# Substitutions in a minibinder against a Micromonospora STAS domain-containing protein

The target was a STAS domain-containing protein from Micromonospora.

Target sequence: MSGLSITSVIRSTGVVVLVLRGSVGHADLAGFRDVLSDTLRARRPGRLEVDFAGVLDVDPAAAGPLAAAICAASSAATLVTVAHAPTVVGRELRLHGGGGLLV

Starting binder: MSEKEFEKIKKEIEELLKNGEYLKAIKLVNKYYAKIKDDEQKKELIKLLIEAADEIFADIYSGKLSEKAKEEILKEYRKVMKEGMKLIQKQN

Predicted starting complex, target first:
């Protein structure tokens, strides 16, 4: 089954982790933004991590908007970070000025 | 910038984005981002590009643009978004 699956977990440290699985295409961007926004609003975490370890593929056309959403969500109140970033996502994060969000 | 002037500029940029004139829209954002002193007005311009990013990147990767056209759009987008994201991330 293609497409993006997102689940959230909370580490014992209080860090909220969005666990991404599958593939990220252009059609998945709206859903990703909704989950990200809803999670930040509902939990107001100090740190939220977007974990790509289970992501098999990211459409290059989706990588820029994905990076834009992640960068825009990070703030002094909530540090949003990215773990296991695919190469194309890491590149777009750095190009958006968000290289410091990579862990 | 006065609220009246800013709303006119914002509407112009929104129309360009709706019409698929992404390079023109991004250049106008770059122009006014450099001129505007009000951080909230700057943030609003950047948010317009964040909201349009899906369409902008779909255009870039459509296969219909020359490499030169693609690079020009990316250059302008990255120029303002790199600075704009720093501003978006600031605490009130």
């Amino acid at each position: 089954m293609s497409g993006l699956s997102i689940t959230s977990v909370i580490r014992s440290t209080g860090v909220v982790v969005l666990v991404l699985r599958g593939s990220v295409g252009h059609a998945d961007l709206a859903g990703f933004r909704d989950v990200l926004s809803d999670t930040l609003r509902a939990r107001r975490p100090g740190r939220l991590e977007v974990d790509f370890a289970g992501v098999l593929d990211v459409d290059p056309a989706a990588a820029g908007p994905l990076a834009a959403a992640i960068c825009a969500a990070s703030s002094a109140a909530t540090l949003v970070t990215v773990a296991h970033a695919p190469t194309v996502v890491g590149r777009e994060l750095r190009l958006h000025g968000g290289g410091g969000l990579l862990v | 910038m006065s609220e009246k002037e800013f709303e006119k500029i914002k509407k112009e940029i929104e129309e360009l984005l709706k019409n698929g004139e992404y390079l023109k829209a991004i250049k106008l954002v770059n122009k006014y981002y450099a001129k505007i002193k009000d951080d909230e007005q700057k943030k609003e311009l950047i948010k317009l590009l964040i909201e349009a990013a899906d369409e902008i990147f779909a255009d870039i990767y459509s296969g219909k643009l020359s490499e030169k056209a693609k690079e020009e759009i990316l250059k302008e987008y990255r120029k303002v978004m790199k600075e704009g994201m720093k501003l978006i991330q600031k605490q009130n």

Every structure and outcome described here came from calculation, not from measurement.

1. R78→K + I88→V + Q89→W was predicted to bind far worse than the starting design, which remained the parent. On the parent's helix 4, R78 formed a salt bridge with target E92, I88 rested on target A72, and Q89 hydrogen-bonded to the target backbone at C71 and A76. The variant could not be placed reliably. Tryptophan may have been too bulky for the glutamine's site, but no one substitution could be blamed.

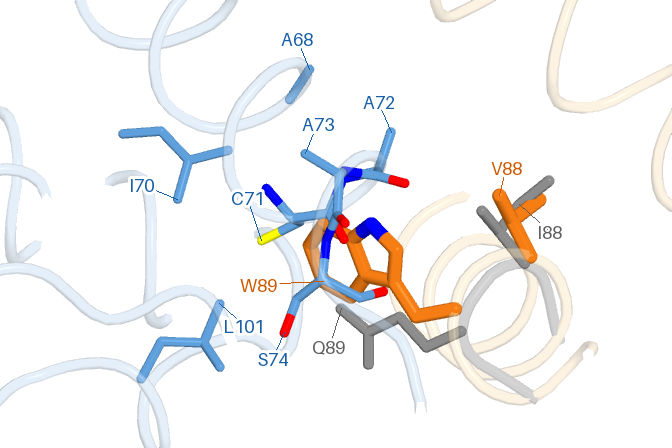
Q89→W and I88→V overlaid on the parent's pose near target C71, A72 and S74, with old side chains gray, new ones orange and target residues blue. Each close-up shows one of several predicted models, with close polar atoms joined by dashes; the description keeps to bonds found in a majority of the models.

2. The calculation strongly favored D54→H + F57→Y + I88→T, which became the parent. On helix 3, H54 gave up the aspartate's salt bridge to target R33 but still hydrogen-bonded to target H26. Y57 kept a ring against target G64 and P65 and added a hydrogen bond to E92. T88 only grazed the target, while binder I50 reached target A72 and binder K82 met target L95 and H96. This variant alone could not show which substitution mattered.

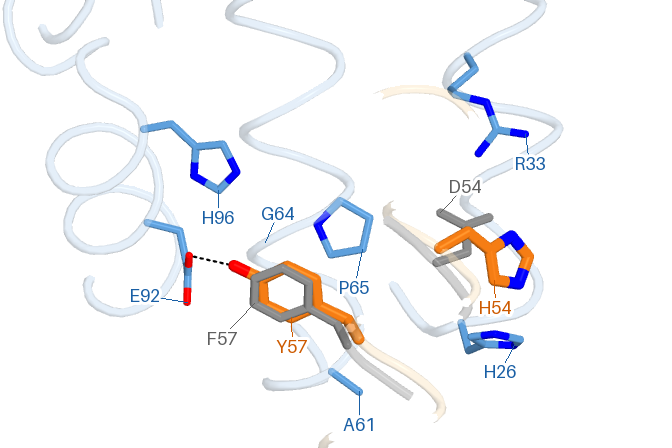
F57→Y and D54→H with target H26, R33, G64, P65 and E92.

3. H54→D + Y57→F left predicted binding about the same, and the parent was kept. The salt bridge to target R33 returned and the hydrogen bond to target E92 disappeared, so the changes may have offset each other. This variant differed from the starting design only by I88→T, which suggested that threonine could deliver much of the earlier gain, though its sparse contacts did not explain how.

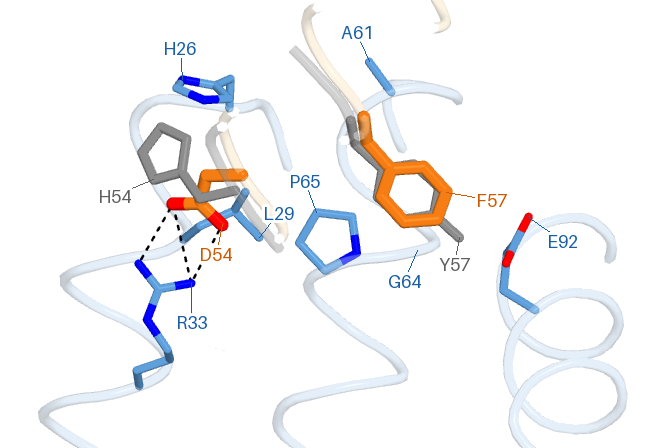
Y57→F and H54→D with target H26, L29, R33, P65 and E92.

4. M85→K was predicted to be very harmful and was dropped. The methionine, on helix 4, had lain against target C71, G97 and L101; lysine reached only G97. Nearby, binder K82 lost target H96, and binder Q89 lost its hydrogen bond to target S74. The likely cause was the cost of putting a charged group on a largely nonpolar patch.

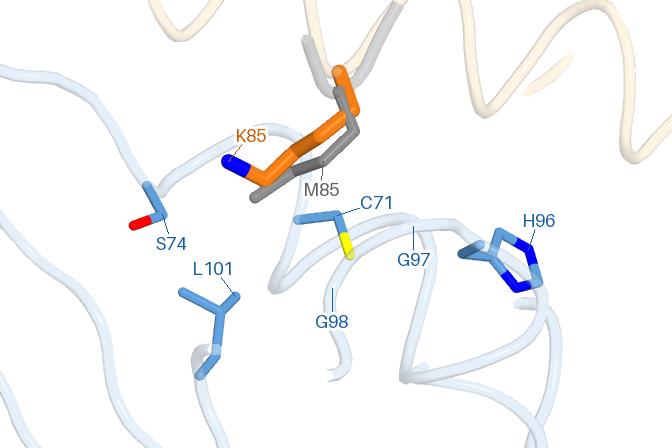
M85→K with target C71, G97 and L101.

5. I50→Q + A53→D + K82→M was expected to be a much weaker binder and was not kept. In the parent, I50 touched target A72, A53 sat against target P65, and K82 lay along target L95 and H96. The variant had no dependable bound position. An aspartate in place of a small methyl group facing proline seemed a poor fit, although its effect was not separated from the others.

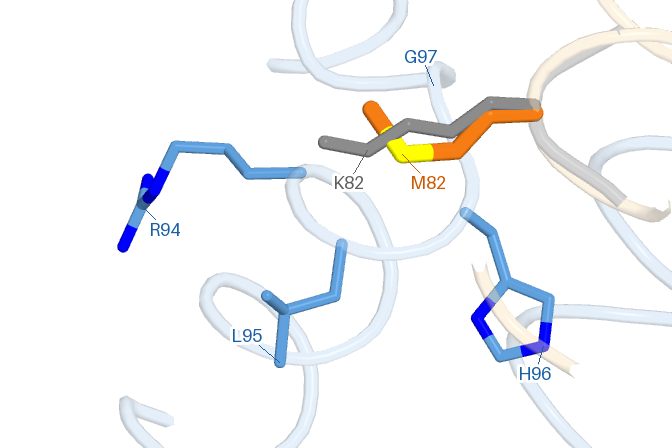
K82→M overlaid on the parent's pose beside target R94, L95, H96 and G97.

6. K82→G + M85→L + T88→E was strongly disfavored by the calculation, so the parent stood. How this variant would sit on the target was uncertain. Glycine removed the side chain that had met target L95 and H96 and may have loosened helix 4. Leucine altered the shape facing target C71, and glutamate brought a charge near the target's S74–A76 loop. Any of these could have contributed.

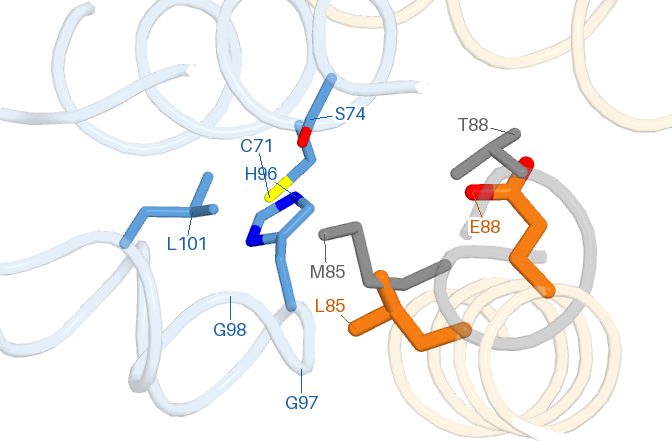
M85→L and T88→E overlaid on the parent's pose near target C71, S74, G97 and L101.

7. Y57→L + Y61→I was predicted to impair binding severely and was discarded. The parent's Y57 had covered target G64 and P65 and bonded to E92, while its Y61 covered target P60 and A61. Without these helix 3 rings the binder docked differently, with L57 at target S75 and I61 among target R33, L36, S37, A72 and A73. One or both rings probably helped set the original orientation.

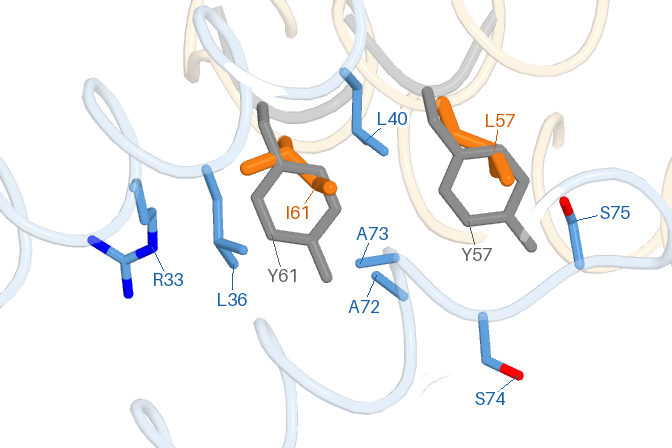
Y57→L and Y61→I with the parent overlaid on the new pose, near target R33, L36, A72 and S75.

8. K82→R was predicted to be harmless, but it brought no clear gain and was not adopted. Lysine had leaned on target L95 and H96. Arginine hydrogen-bonded to the L95 backbone and lay against H96 and G97. Either long, basic side chain apparently suited this end of the target helix.

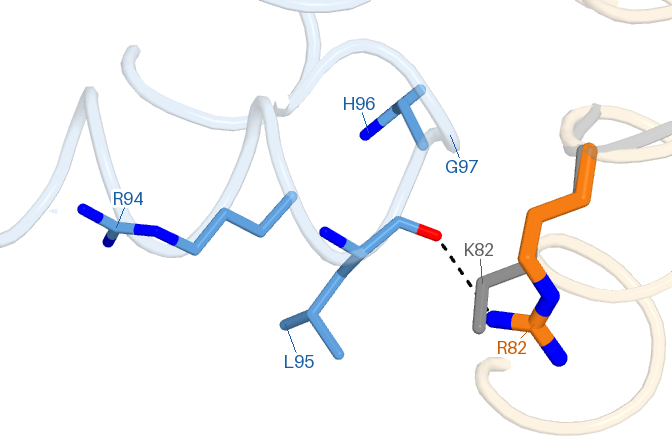
K82→R with target R94, L95, H96 and G97.

9. R78→Y + T88→I was predicted to bind better and became the parent. Y78 replaced the salt bridge to target E92 with a hydrogen bond and stayed against target L95, where a ring plausibly offered a better nonpolar surface. I88 regained target A72, and binder M85 moved from target L101 back to A68 and A72, while binder I50 drew away from A72. Either substitution could have supplied the gain.

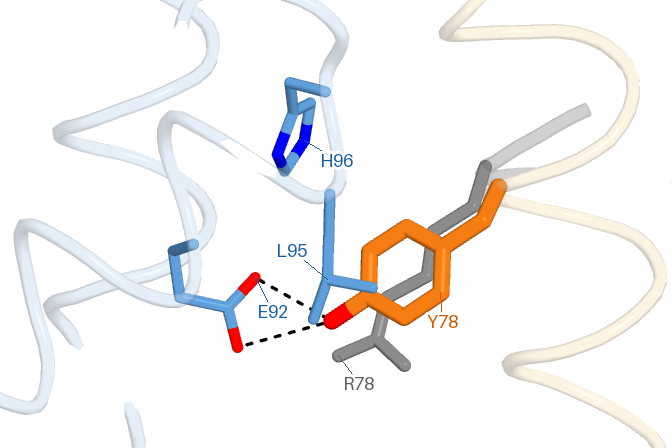
R78→Y with target E92, L95 and H96.

10. With M81→L + I88→L + Q89→P, the design was expected to be a far weaker binder, and the parent was retained. M81 had touched target H96, I88 had touched target A72, and Q89 had hydrogen-bonded to the backbone of target C71. No trustworthy complex emerged. Proline was a reasonable suspect, since it cannot donate a hydrogen bond and tends to disrupt helices, but the leucines were not cleared.

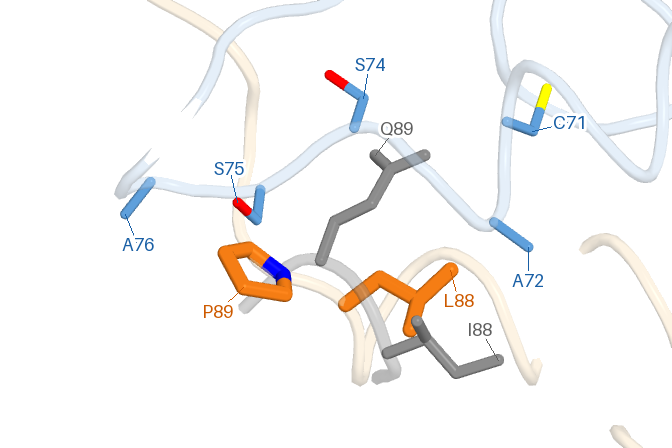
Q89→P and I88→L overlaid on the parent's pose near target C71, A72, S74 and A76.

11. H54→D + Y57→H + Y78→E was predicted to bind much worse and was set aside. D54 recovered the salt bridge to target R33, but neither H57 nor E78 kept the tyrosines' hydrogen bonds to target E92, and binder K82 lost target H96 and G97. H57 still lay on target G64 and P65, and E78 on target L95. Leaving E92 without those partners, with another carboxylate nearby, was the likely cost.

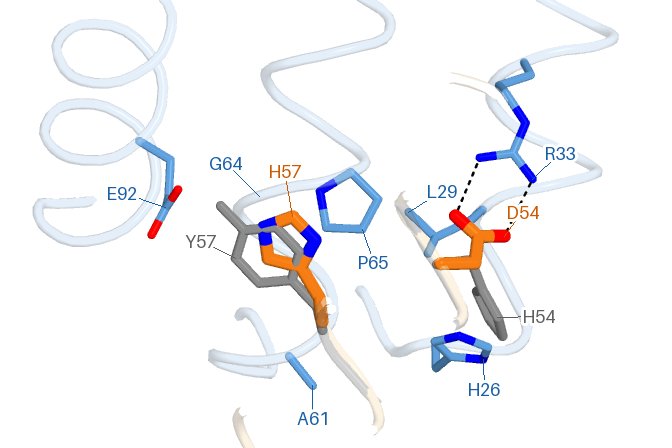
Y57→H and H54→D with target H26, R33, G64, P65 and E92.

12. The calculation disfavored Y57→F + Y78→R, and both tyrosines stayed. F57 still covered target G64 and P65 but had no hydroxyl for E92. R78 restored the salt bridge to target E92, yet also came close to the like charge of target R91. A regained hydrogen bond from binder H54 to target H26 evidently did not compensate. The tyrosines were thus preferred as a pair, with their separate shares unknown.

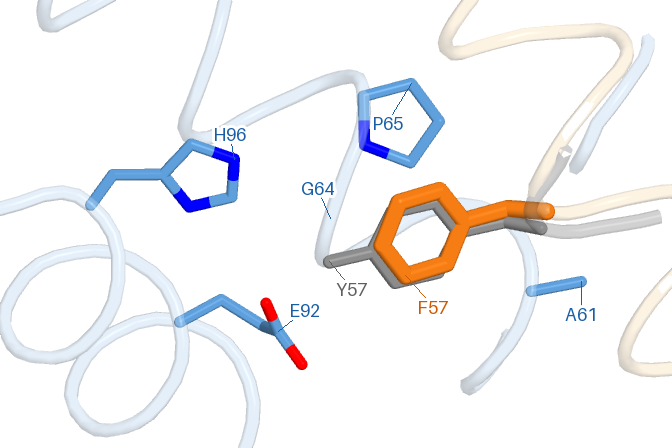
Y57→F with target A61, G64, P65, E92 and H96.

13. I50→L made no appreciable difference to predicted binding and was not carried forward. The isoleucine, on helix 3, had only brushed target R33 and A72, whereas leucine settled against target A68 and A72. Closer packing at this peripheral position seemed to be worth little.

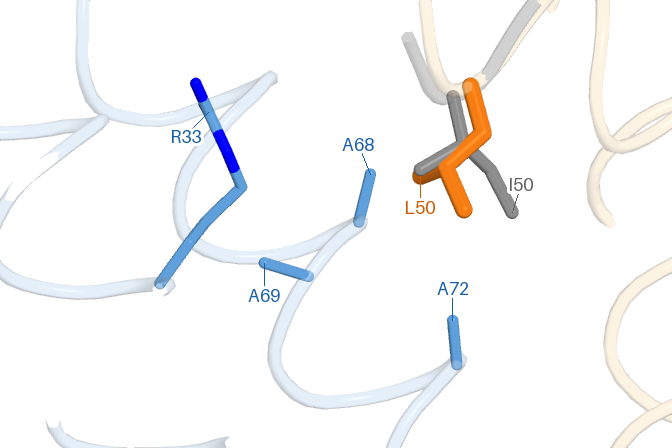
I50→L with target R33, A68, A69 and A72.

14. M85→I was predicted to be neutral, and the parent kept its methionine. Isoleucine held on to target C71 but exchanged A68 and A72 for H96. Set beside the lysine result, this suggested that the site cared more about nonpolar character than about exact shape.

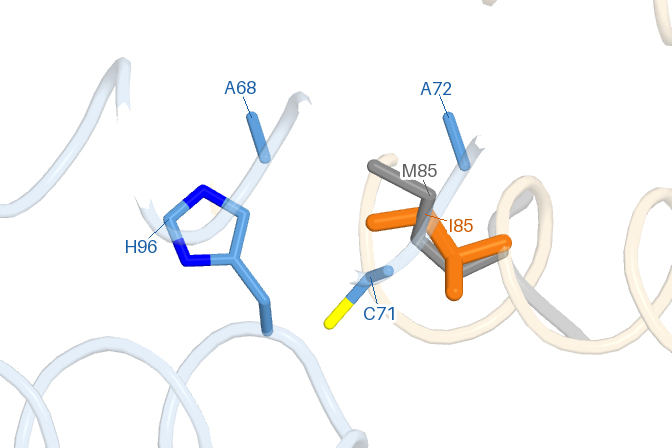
M85→I with target A68, C71, A72 and H96.

15. H54→D was predicted to improve binding, and this variant became the parent. The histidine had by now been merely resting against target H26; aspartate formed a salt bridge with target R33, the probable source of the gain. The same substitution had been part of variants 3 and 11. Its benefit in isolation suggested that the accompanying changes, which removed hydrogen bonding to target E92, had masked it there.

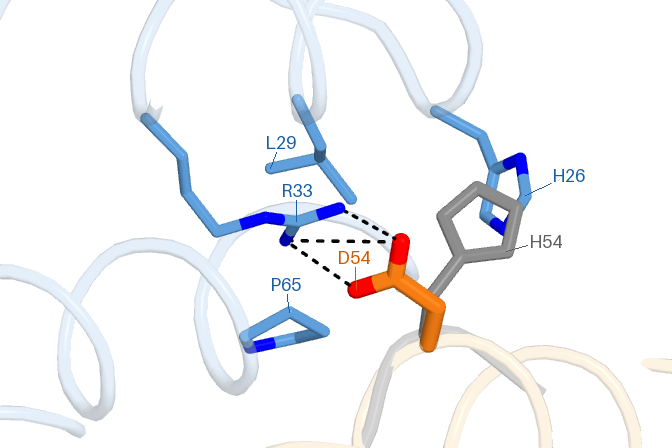
H54→D with target H26, L29, R33 and P65.

16. A58→G + Y77→R + M85→G was predicted to be highly harmful and was not retained. A58 had made only glancing contact with target H26, but Y77 had both lain against and hydrogen-bonded to target H96, and M85 had covered target A68, C71 and A72. The variant's placement was too uncertain to interpret. Lost packing and helices weakened by glycine were both plausible causes.

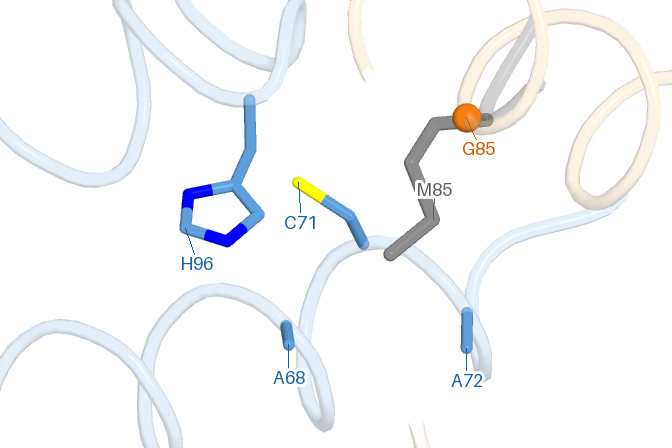
M85→G overlaid on the parent's pose near target A68, C71, A72 and H96.

17. Y61→H was expected to bind about as well as the parent, which was left unchanged. Histidine covered target P60 and A61 as tyrosine had, and binder D54 gained a backbone hydrogen bond with target H26. A smaller ring appeared sufficient here, with no evident need for the tyrosine hydroxyl.

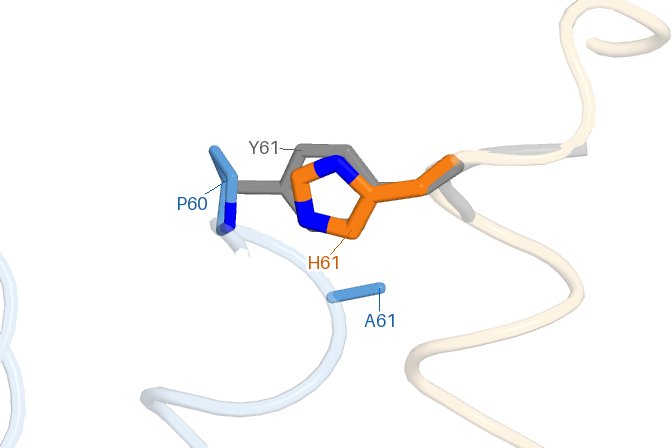
Y61→H with target P60 and A61.

18. M85→I, now on the parent carrying D54, was again predicted to be harmless and again not adopted. As before, the side chain kept target C71, left A68 and A72, and picked up H96. The tolerance for isoleucine therefore held with either histidine or aspartate at binder position 54.

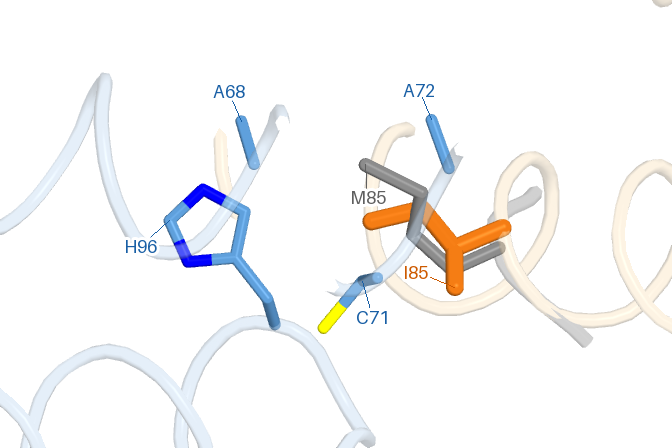
M85→I beside target A68, C71, A72 and H96.

The best design overall was variant 15, which had a confidently modelled interface and was predicted to bind far better than the starting design. Positions 54 and 88 had returned to their original residues, leaving F57→Y + R78→Y as the net change.

Final binder: MSEKEFEKIKKEIEELLKNGEYLKAIKLVNKYYAKIKDDEQKKELIKLLIEAADEIYADIYSGKLSEKAKEEILKEYYKVMKEGMKLIQKQN

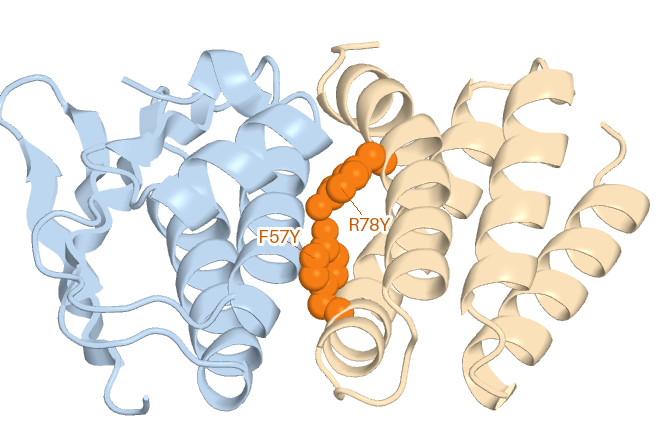
The final complex, with the target pale blue, the binder pale orange and the side chains that differ from the start as orange spheres.

Against this target, the predictions favored a binder whose helices 3 and 4 covered a mostly nonpolar surface and supplied partners for its charged residues. They preferred tyrosines at 57 and 78, both hydrogen-bonded to target E92, with the first ring on target G64 and P65 and the second on target L95 and H96. They also favored aspartate at 54, paired with target R33. Position 85 suited methionine or isoleucine against target C71, position 61 accepted a tyrosine or histidine ring over target P60 and A61, and position 82 took lysine or arginine.

Binder A53, Y77, M81 and Q89 also lined the interface, but were changed only in combinations, so the case for keeping each was less certain. Both isoleucine and threonine appeared at 88 in favored designs. The calculation argued most directly against lysine at 85. It also disfavored combinations that replaced the rings at 57 and 61 with aliphatic side chains, took the tyrosines away from target E92, made positions 50 and 53 polar, or put glycine or proline into the binding helices.